User: The target is a LytTR family transcriptional regulator from Bacteroidales.

Target sequence: MSEILRPEFPLGSVTYRHVRDGIFIRQDDYYRKCLYTDLLWVEASGSYSDIHLRDRSRIVVALRIGVMGRYLPASHFVRIHRSYVVSLFDIDTFVGNMLRIGDKWFPIGRLYRPGVLALLNILNYVCRSPEDGG

Starting minibinder: HLGLSEEEFKNLVEQIMDEYADDILDLLEDAPENPIGFAGGMMVLSEETGIDQAAIEDAALDYWEEHNGSRDVEKLKSFMIDFLVEAYKNQ

Computed backbone of the complex, before any changes:
Amino acid sequence: MSEILRPEFPLGSVTYRHVRDGIFIRQDDYYRKCLYTDLLWVEASGSYSDIHLRDRSRIVVALRIGVMGRYLPASHFVRIHRSYVVSLFDIDTFVGNMLRIGDKWFPIGRLYRPGVLALLNILNYVCRSPEDGG
Amino acid sequence: HLGLSEEEFKNLVEQIMDEYADDILDLLEDAPENPIGFAGGMMVLSEETGIDQAAIEDAALDYWEEHNGSRDVEKLKSFMIDFLVEAYKNQ
Repeated sequence: MSEILRPEFPLGSVTYRHVRDGIFIRQDDYYRKCLYTDLLWVEASGSYSDIHLRDRSRIVVALRIGVMGRYLPASHFVRIHRSYVVSLFDIDTFVGNMLRIGDKWFPIGRLYRPGVLALLNILNYVCRSPEDGG
Repeated sequence: HLGLSEEEFKNLVEQIMDEYADDILDLLEDAPENPIGFAGGMMVLSEETGIDQAAIEDAALDYWEEHNGSRDVEKLKSFMIDFLVEAYKNQ
């Protein structure tokens, strides 16, 4: 994992077949680009996912949240709960088992918490890496 | 060792699997791209059951490979319960 070489090419190259700043989502008979910087969180709704955008609009997608999450770059989004994938860049507060984006608080699921905390850059926090095991 | 009877431990892990089996499947599916998340989830399972984290990780990954990434929740639950109970008995 950590030994994956970075190519010299400045455009990242890991997704040489994909547009890098967003995802195209079907709207009736056309596709509309949704920028990752506009995507705040995804909420599970049974077999569907609700994508919540910066302008407070919502897009419903017929994909389970785990499948939907695979279309989102791991450098920008993290699964924090069975019901939530959130933008790492838009988390502004966390306390206990909760984090906040804007005026909404999200629970961090128990199995998700160690991995989520390992991704946050917390001043003076000594993170026990889950990969170190017991 | 939690000091539970085998039956009490089985009831505990049945409750854990009822709560977390879908999360475990999600973590297994995402593990190649999010290994820290997978390890974190298995660490919680280790804390809850007293079973060694590395053993849980190996069992879950072996299950995932042997079932070609099948998301059959009931089969995963049955496998994990049997694994955890057997591991508990051997402590």

Model: Every structure and binding outcome here comes from prediction, and none from measurement.

User: Does R71Q leave the binder's affinity intact?

Model: Yes, predicted affinity is about the same. The binder's R71 sits in a loop near the target's R64, a like charge. Glutamine removes that pairing but makes no lasting contact of its own, which suggests the repulsion costs little. The starting design remains the current lead.

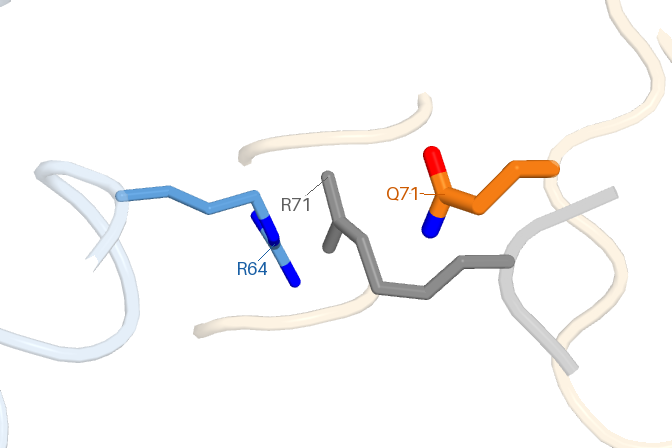
R71Q beside the target's R64, with the old side chain in gray, the new one in orange and target residues in blue. In every panel, a dashed line is a polar contact in that particular model; some don't hold up in repeat predictions, and the text doesn't count them.

User: If M43R were the only difference from the current lead, would binding remain the same?

Model: No, predicted binding would fall sharply. M43, in the binder's second helix, rests against the target's P114 and R128. With arginine there, the model cannot place the binder with confidence. A bulky, charged group may fit poorly between those neighbors, but the contacts do not establish the cause. M43 stays.

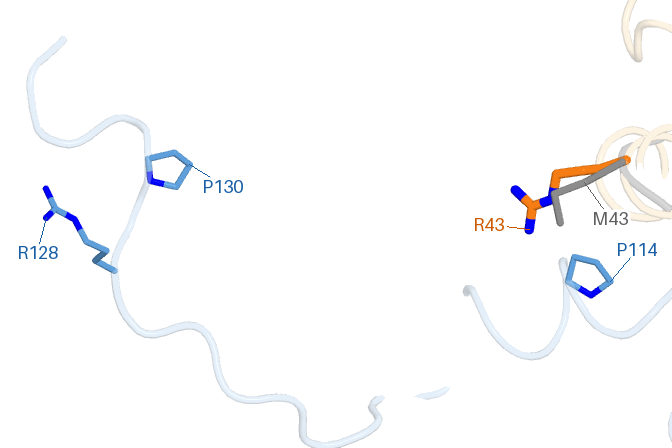
M43R with the target's P114, R128 and P130.

User: Gain, loss or no change from G40L?

Model: A large predicted loss. G40, also in the second helix, just grazes the target's L111, P114 and P130, and the leucine variant has no reliable docking. Glycine lets a helix approach a surface closely, so the likely problem is a lack of room for a large side chain. G40 stays.

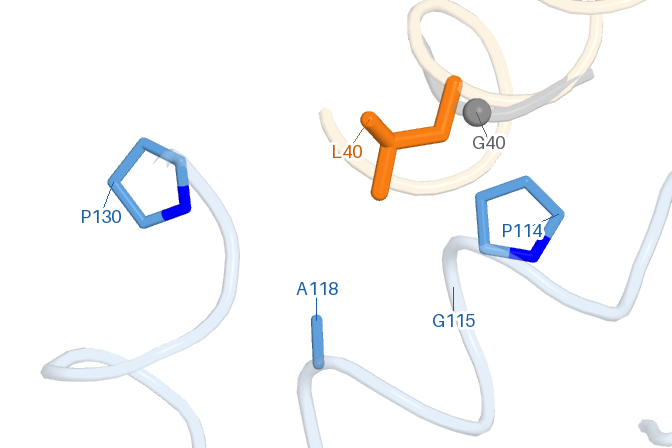
G40L with the target's P114, G115, A118 and P130.

User: Does I24R/D26N/L27F/P32K leave affinity intact?

Model: No, predicted affinity drops steeply, and no convincing complex forms. All four sit in the binder's first helix. In the current lead, D26 forms a salt bridge with the target's R79, L27 lies against its L111 and Y112, I24 brushes its L111, and P32 has no regular partner. The variant removes an acid, enlarges a hydrophobic contact and adds positive charge facing an arginine-rich surface. Any of these could hurt, and none is kept.

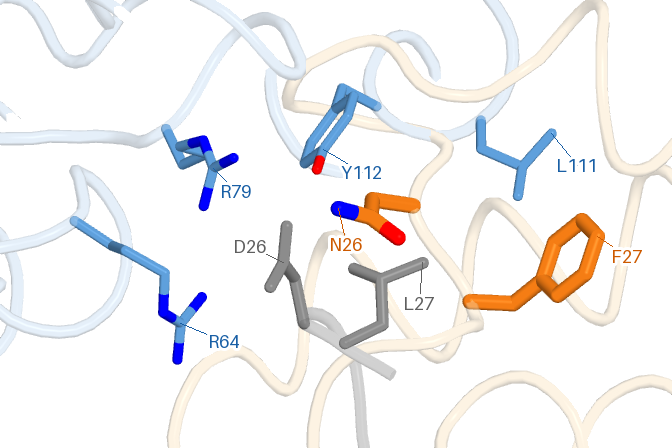
D26N and L27F, laid onto the earlier design's pose, with the target's R64, R79, L111 and Y112.

User: If E19S/I24R/E29Y/I36V were the only difference, would binding remain the same?

Model: No, it is predicted to decrease greatly, with no dependable placement of the binder. In the current lead, E29 pairs with the target's R70, I36 leans on its E131, and E19 has no consistent contact. Tyrosine cannot keep that salt bridge, and valine has less reach than isoleucine. I24R recurs from the previous variant, which makes it a suspect without isolating it. The set is discarded.

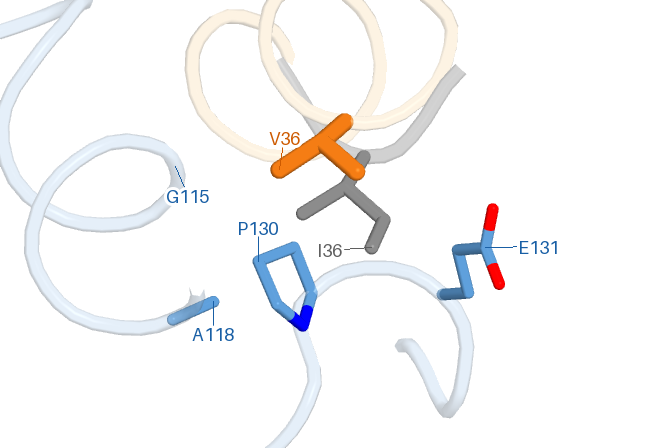
I36V, laid onto the earlier design's pose, with the target's G115, A118, P130 and E131.

User: Gain, loss or no change from P32A/I36A/M43I/Q53Y?

Model: A large loss in predicted binding. The binder's I36 and M43 touch the target's E131, P114 and R128, while Q53, in its third helix, hydrogen-bonds to the backbone of the target's P130 and sits against G133. P32 makes no firm contact. The variant's position on the target becomes uncertain, perhaps because several contacts with the target's C-terminal stretch change together. The current lead stands.

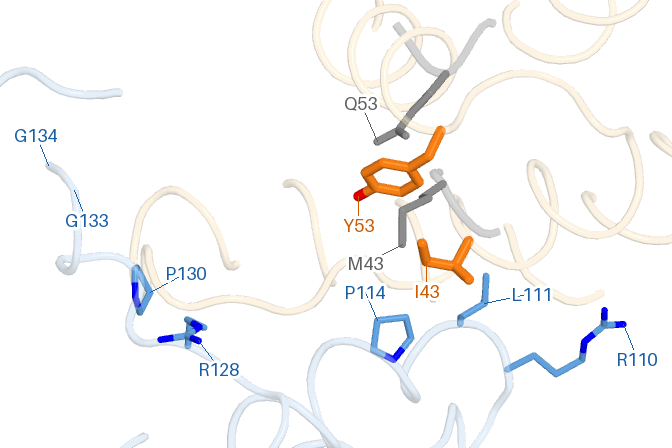
M43I and Q53Y with the target's R110, L111, P114, R128, P130, G133 and G134.

User: Does P35N leave affinity intact?

Model: No, predicted affinity drops heavily, and the binder no longer docks convincingly. P35 lies at the start of the binder's second helix and makes no persistent contact with the target, so the contacts do not explain this result. P35 stays.

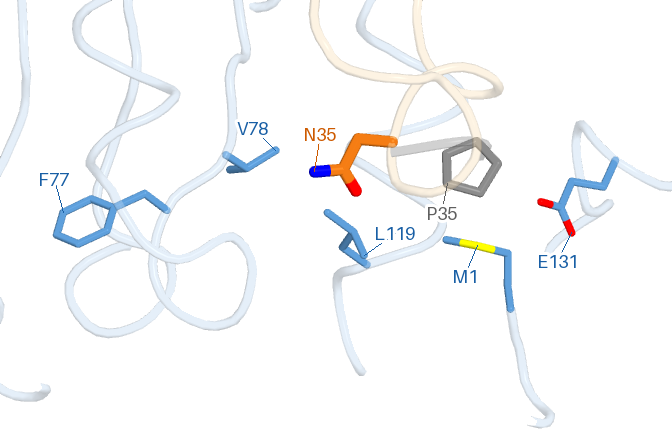
P35N, laid onto the earlier design's pose, with the target's M1, F77, V78, L119 and E131.

User: With E19K/L27H as the only difference, would binding remain the same?

Model: No, the modelled binding would be far weaker, with no well-defined complex. Histidine puts a polar ring where the binder's L27 covers the target's L111 and Y112, plausibly spoiling a hydrophobic contact. E19 has no fixed partner here, but lysine reverses its charge near a basic target surface. The two effects cannot be separated, and neither mutation is kept.

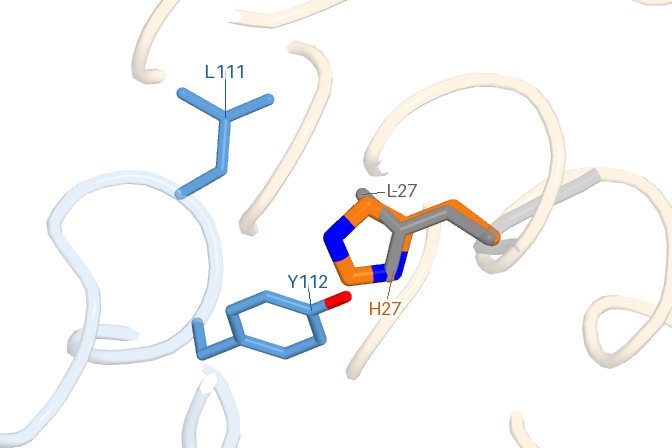
L27H, laid onto the earlier design's pose, with the target's L111 and Y112.

User: Gain, loss or no change from D23E/P35F?

Model: Essentially no predicted change. In the first helix, the binder's D23 forms a salt bridge with the target's R82, whereas the longer glutamate lies against L111 and Y112, so one interaction may offset the other. F35 only skims the target's E131, and the binder's R71 comes near the like-charged R82 of the target. Proline is evidently not essential at 35, at least in this pairing. The current lead is unchanged.

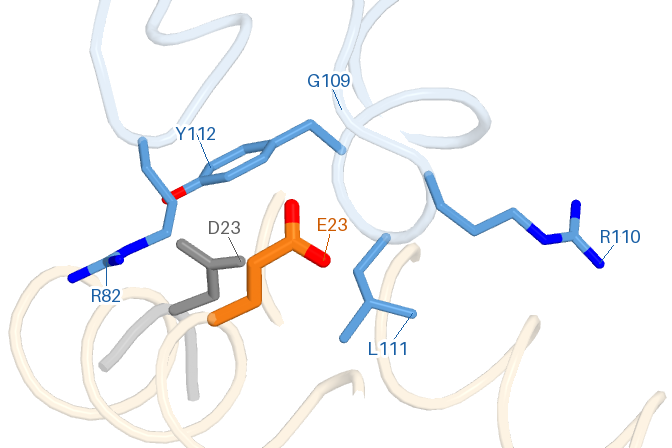
D23E with the target's R82, G109, R110, L111 and Y112.

User: Does E33Y/M43E leave affinity intact?

Model: No, predicted affinity actually increases. E33, at the end of the binder's first helix, has no stable contact, but tyrosine there rests against the target's R70. An arginine offers a flat head and a hydrocarbon stem, both suitable for a ring. E43 keeps only a light touch on the target's P114 and gives up methionine's contact with R128. The new contact at 33 is a plausible source of the gain, though neither mutation is isolated. This variant becomes the current lead.

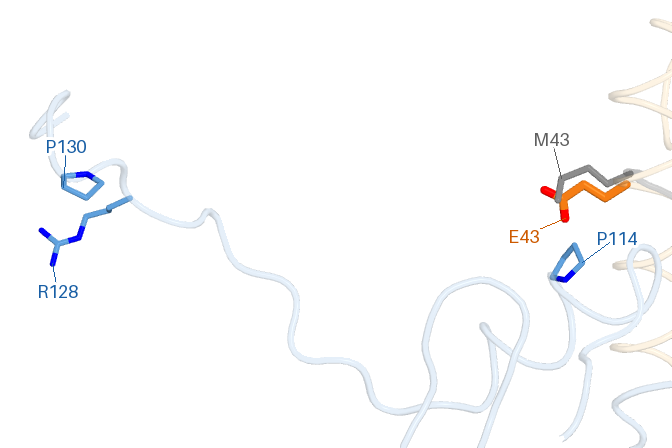
M43E with the target's P114, R128 and P130.

User: If G41A were the only difference, would binding remain the same?

Model: No, it is predicted to increase. The binder's G41, in the second helix, makes a backbone-to-backbone hydrogen bond with the target's L111. Alanine keeps that bond and sets a methyl group against the same leucine, while the binder's D23 gains contact with the target's Y112. The methyl probably fills a small gap, and alanine also favors a helix more than glycine does. G41A joins the current lead.

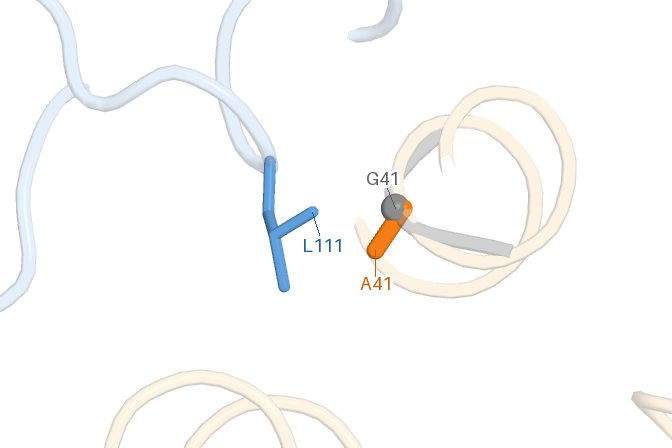
G41A beside the target's L111.

User: Gain, loss or no change from D30M/G40F?

Model: A large predicted loss. M30 exchanges a salt bridge with the target's R70 for contact along G66, G69 and R70. F40 presses on the target's P114, G115, A118 and P130, where glycine made only glancing contacts, and the binder shifts. Its E19, D23 and L45 gain contacts, but D22 and D26 lose salt bridges to the target's R82, and L27 leaves the target's Y112. Given G40L, bulk at 40 is the likelier cause, so new contacts need not mean a better fit. The variant is set aside.

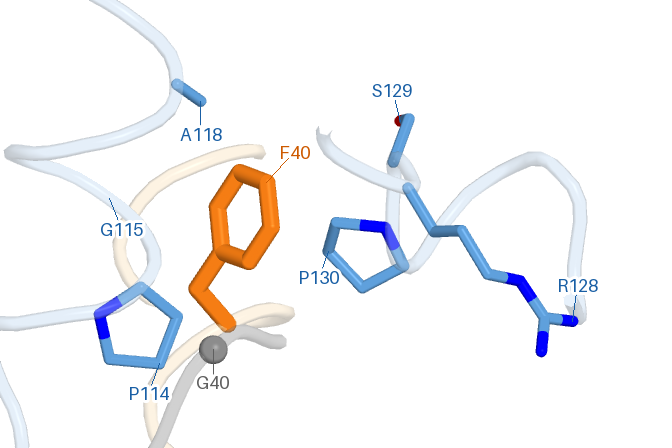
G40F with the target's P114, G115, A118, R128, S129 and P130.

User: Does E29D/E48Q leave affinity intact?

Model: No, predicted affinity falls a long way. D29 keeps the glutamate's salt bridge to the target's R64 and also engages R70. In the second helix, however, neutral Q48 hardly reaches the target's R110, with which E48 forms a salt bridge. The binder's D23 gains a hydrogen bond to the target's Y112 but leaves L111, and its D26 loses the target's R82. The missing charge at 48 is a reasonable suspect, though it is not tested alone. Both glutamates stay.

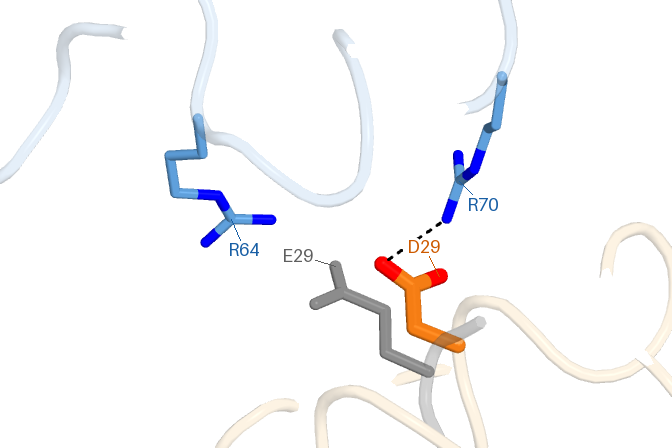
E29D with the target's R64 and R70.

User: If L2P/D30M/P32D/E43K were the only difference, would binding remain the same?

Model: No, the computed binding would improve. M30 again gives up the salt bridge to the target's R70 and lies along G69 and R70, where glycine leaves the surface open to a flexible hydrophobic side chain. The binder's P2, D32 and K43 have no sustained contacts, so position 43 can hold a positive charge in this setting. The binder's E19 takes over the target's R82 from D22 and D26, adding a backbone hydrogen bond. Its D23 hydrogen-bonds to the target's Y112, while A41 loses its backbone bond to L111. No single mutation can take the credit, and all four enter the current lead.

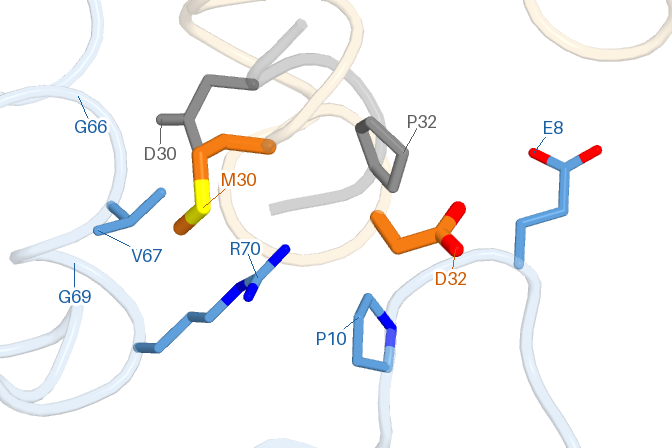
D30M and P32D with the target's E8, P10, G66, V67, G69 and R70.

User: Gain, loss or no change from E19L/I24E/P35M/V44F?

Model: A severe predicted loss, with no trustworthy docking. Leucine cannot keep E19's salt bridge to the target's R82. Phenylalanine may crowd the spot where the binder's V44 nestles against the target's R110, L111 and P114. I24E puts a charge near that same L111, and P35 has no contact to lose. With several plausible causes, the blame stays unassigned and the current lead holds.

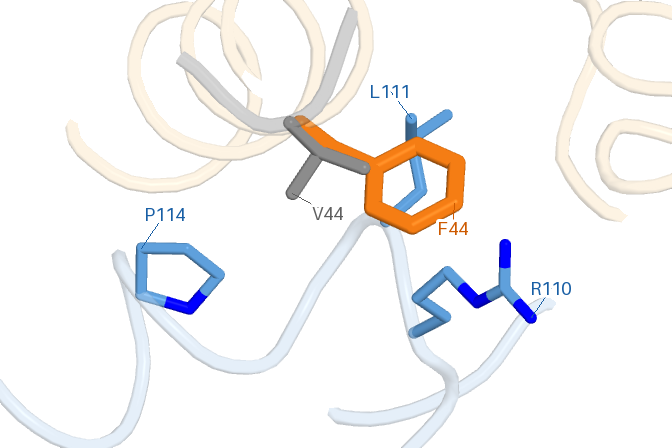
V44F, laid onto the earlier design's pose, with the target's R110, L111 and P114.

User: Does Y33I leave affinity intact?

Model: No, it actually rises in the prediction. Tyrosine contacts the target's R70, while isoleucine lies against both G69 and R70. The binder's D32 now forms a salt bridge with that arginine, and E29 trades its own for a backbone hydrogen bond. A compact hydrophobic side chain seems to fit this helix surface better, and may leave the arginine's tip free for D32. Y33I is carried forward.

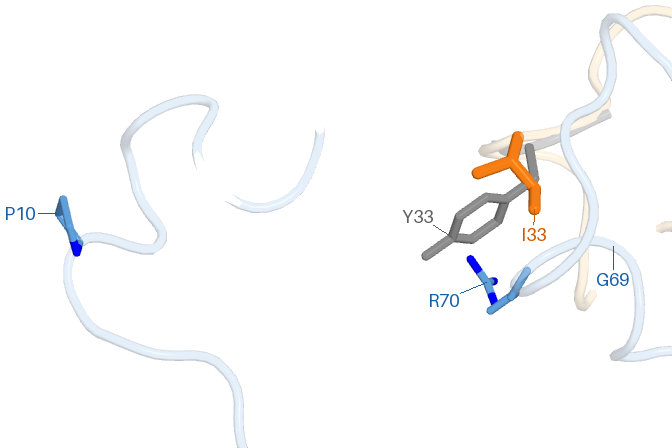
Y33I with the target's P10, G69 and R70.

User: If E19A were the only difference, would binding remain the same?

Model: No, predicted binding would decrease. Alanine keeps the backbone hydrogen bond to the target's R82 but loses the salt bridge, and the binder's Y20 slips off the target's R110. The acid appears to help hold this part of the first helix in place. E19 stays.

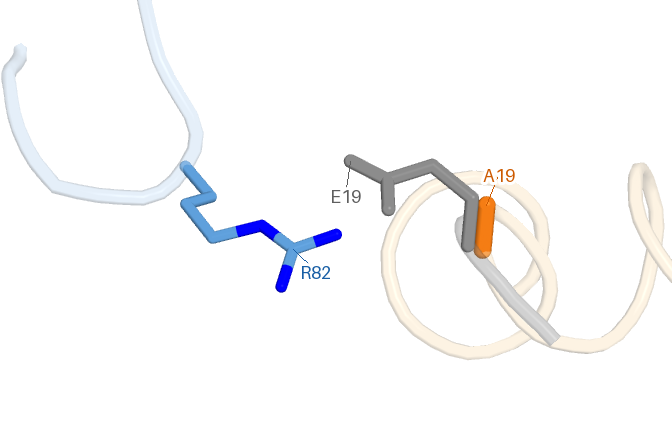
E19A beside the target's R82.

User: Which design comes out best, and what does this target want from a binder?

Model: The best is the current lead, which differs from the start by L2P/D30M/P32D/E33I/G41A/M43K. It is predicted to bind far better, with a confidently modelled interface.

Final sequence: HPGLSEEEFKNLVEQIMDEYADDILDLLEMADINPIGFAGAMKVLSEETGIDQAAIEDAALDYWEEHNGSRDVEKLKSFMIDFLVEAYKNQ

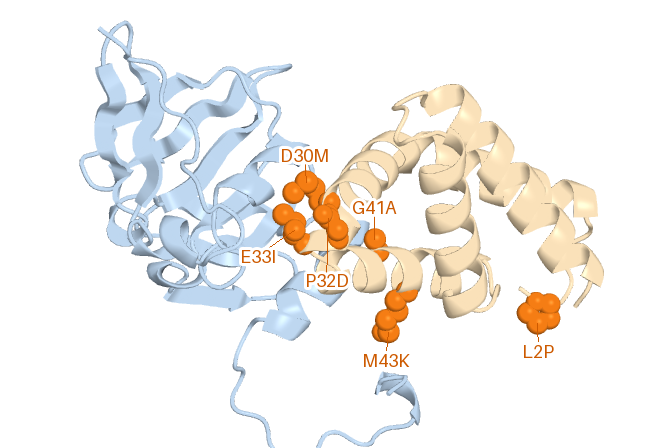
The whole final complex, with the target in pale blue, the binder in pale orange and side chains that differ from the start as orange spheres.

The predictions favor a close hydrophobic fit around the target's L111, Y112 and P114, supplied by the binder's Y20, L27, A41 and V44. A second patch, the binder's M30 and I33, covers the target's G69 and R70. Single mutations support alanine over glycine at 41 and isoleucine over tyrosine at 33.

Around these patches, they favor acids facing the target's arginines: the binder's E19 and D23 for R82, D26 for R64 and R79, E29 for R64, D32 for R70, and E48 for R110. Only E19's contribution is tested alone.

They disfavor large side chains at the binder's position 40, where glycine fares best, along with arginine at 43 and asparagine at 35. Less certainly, since these changes come only in combinations, they argue against charge at 24, rings at 27 or 44, and neutralizing the acids at 26 or 48.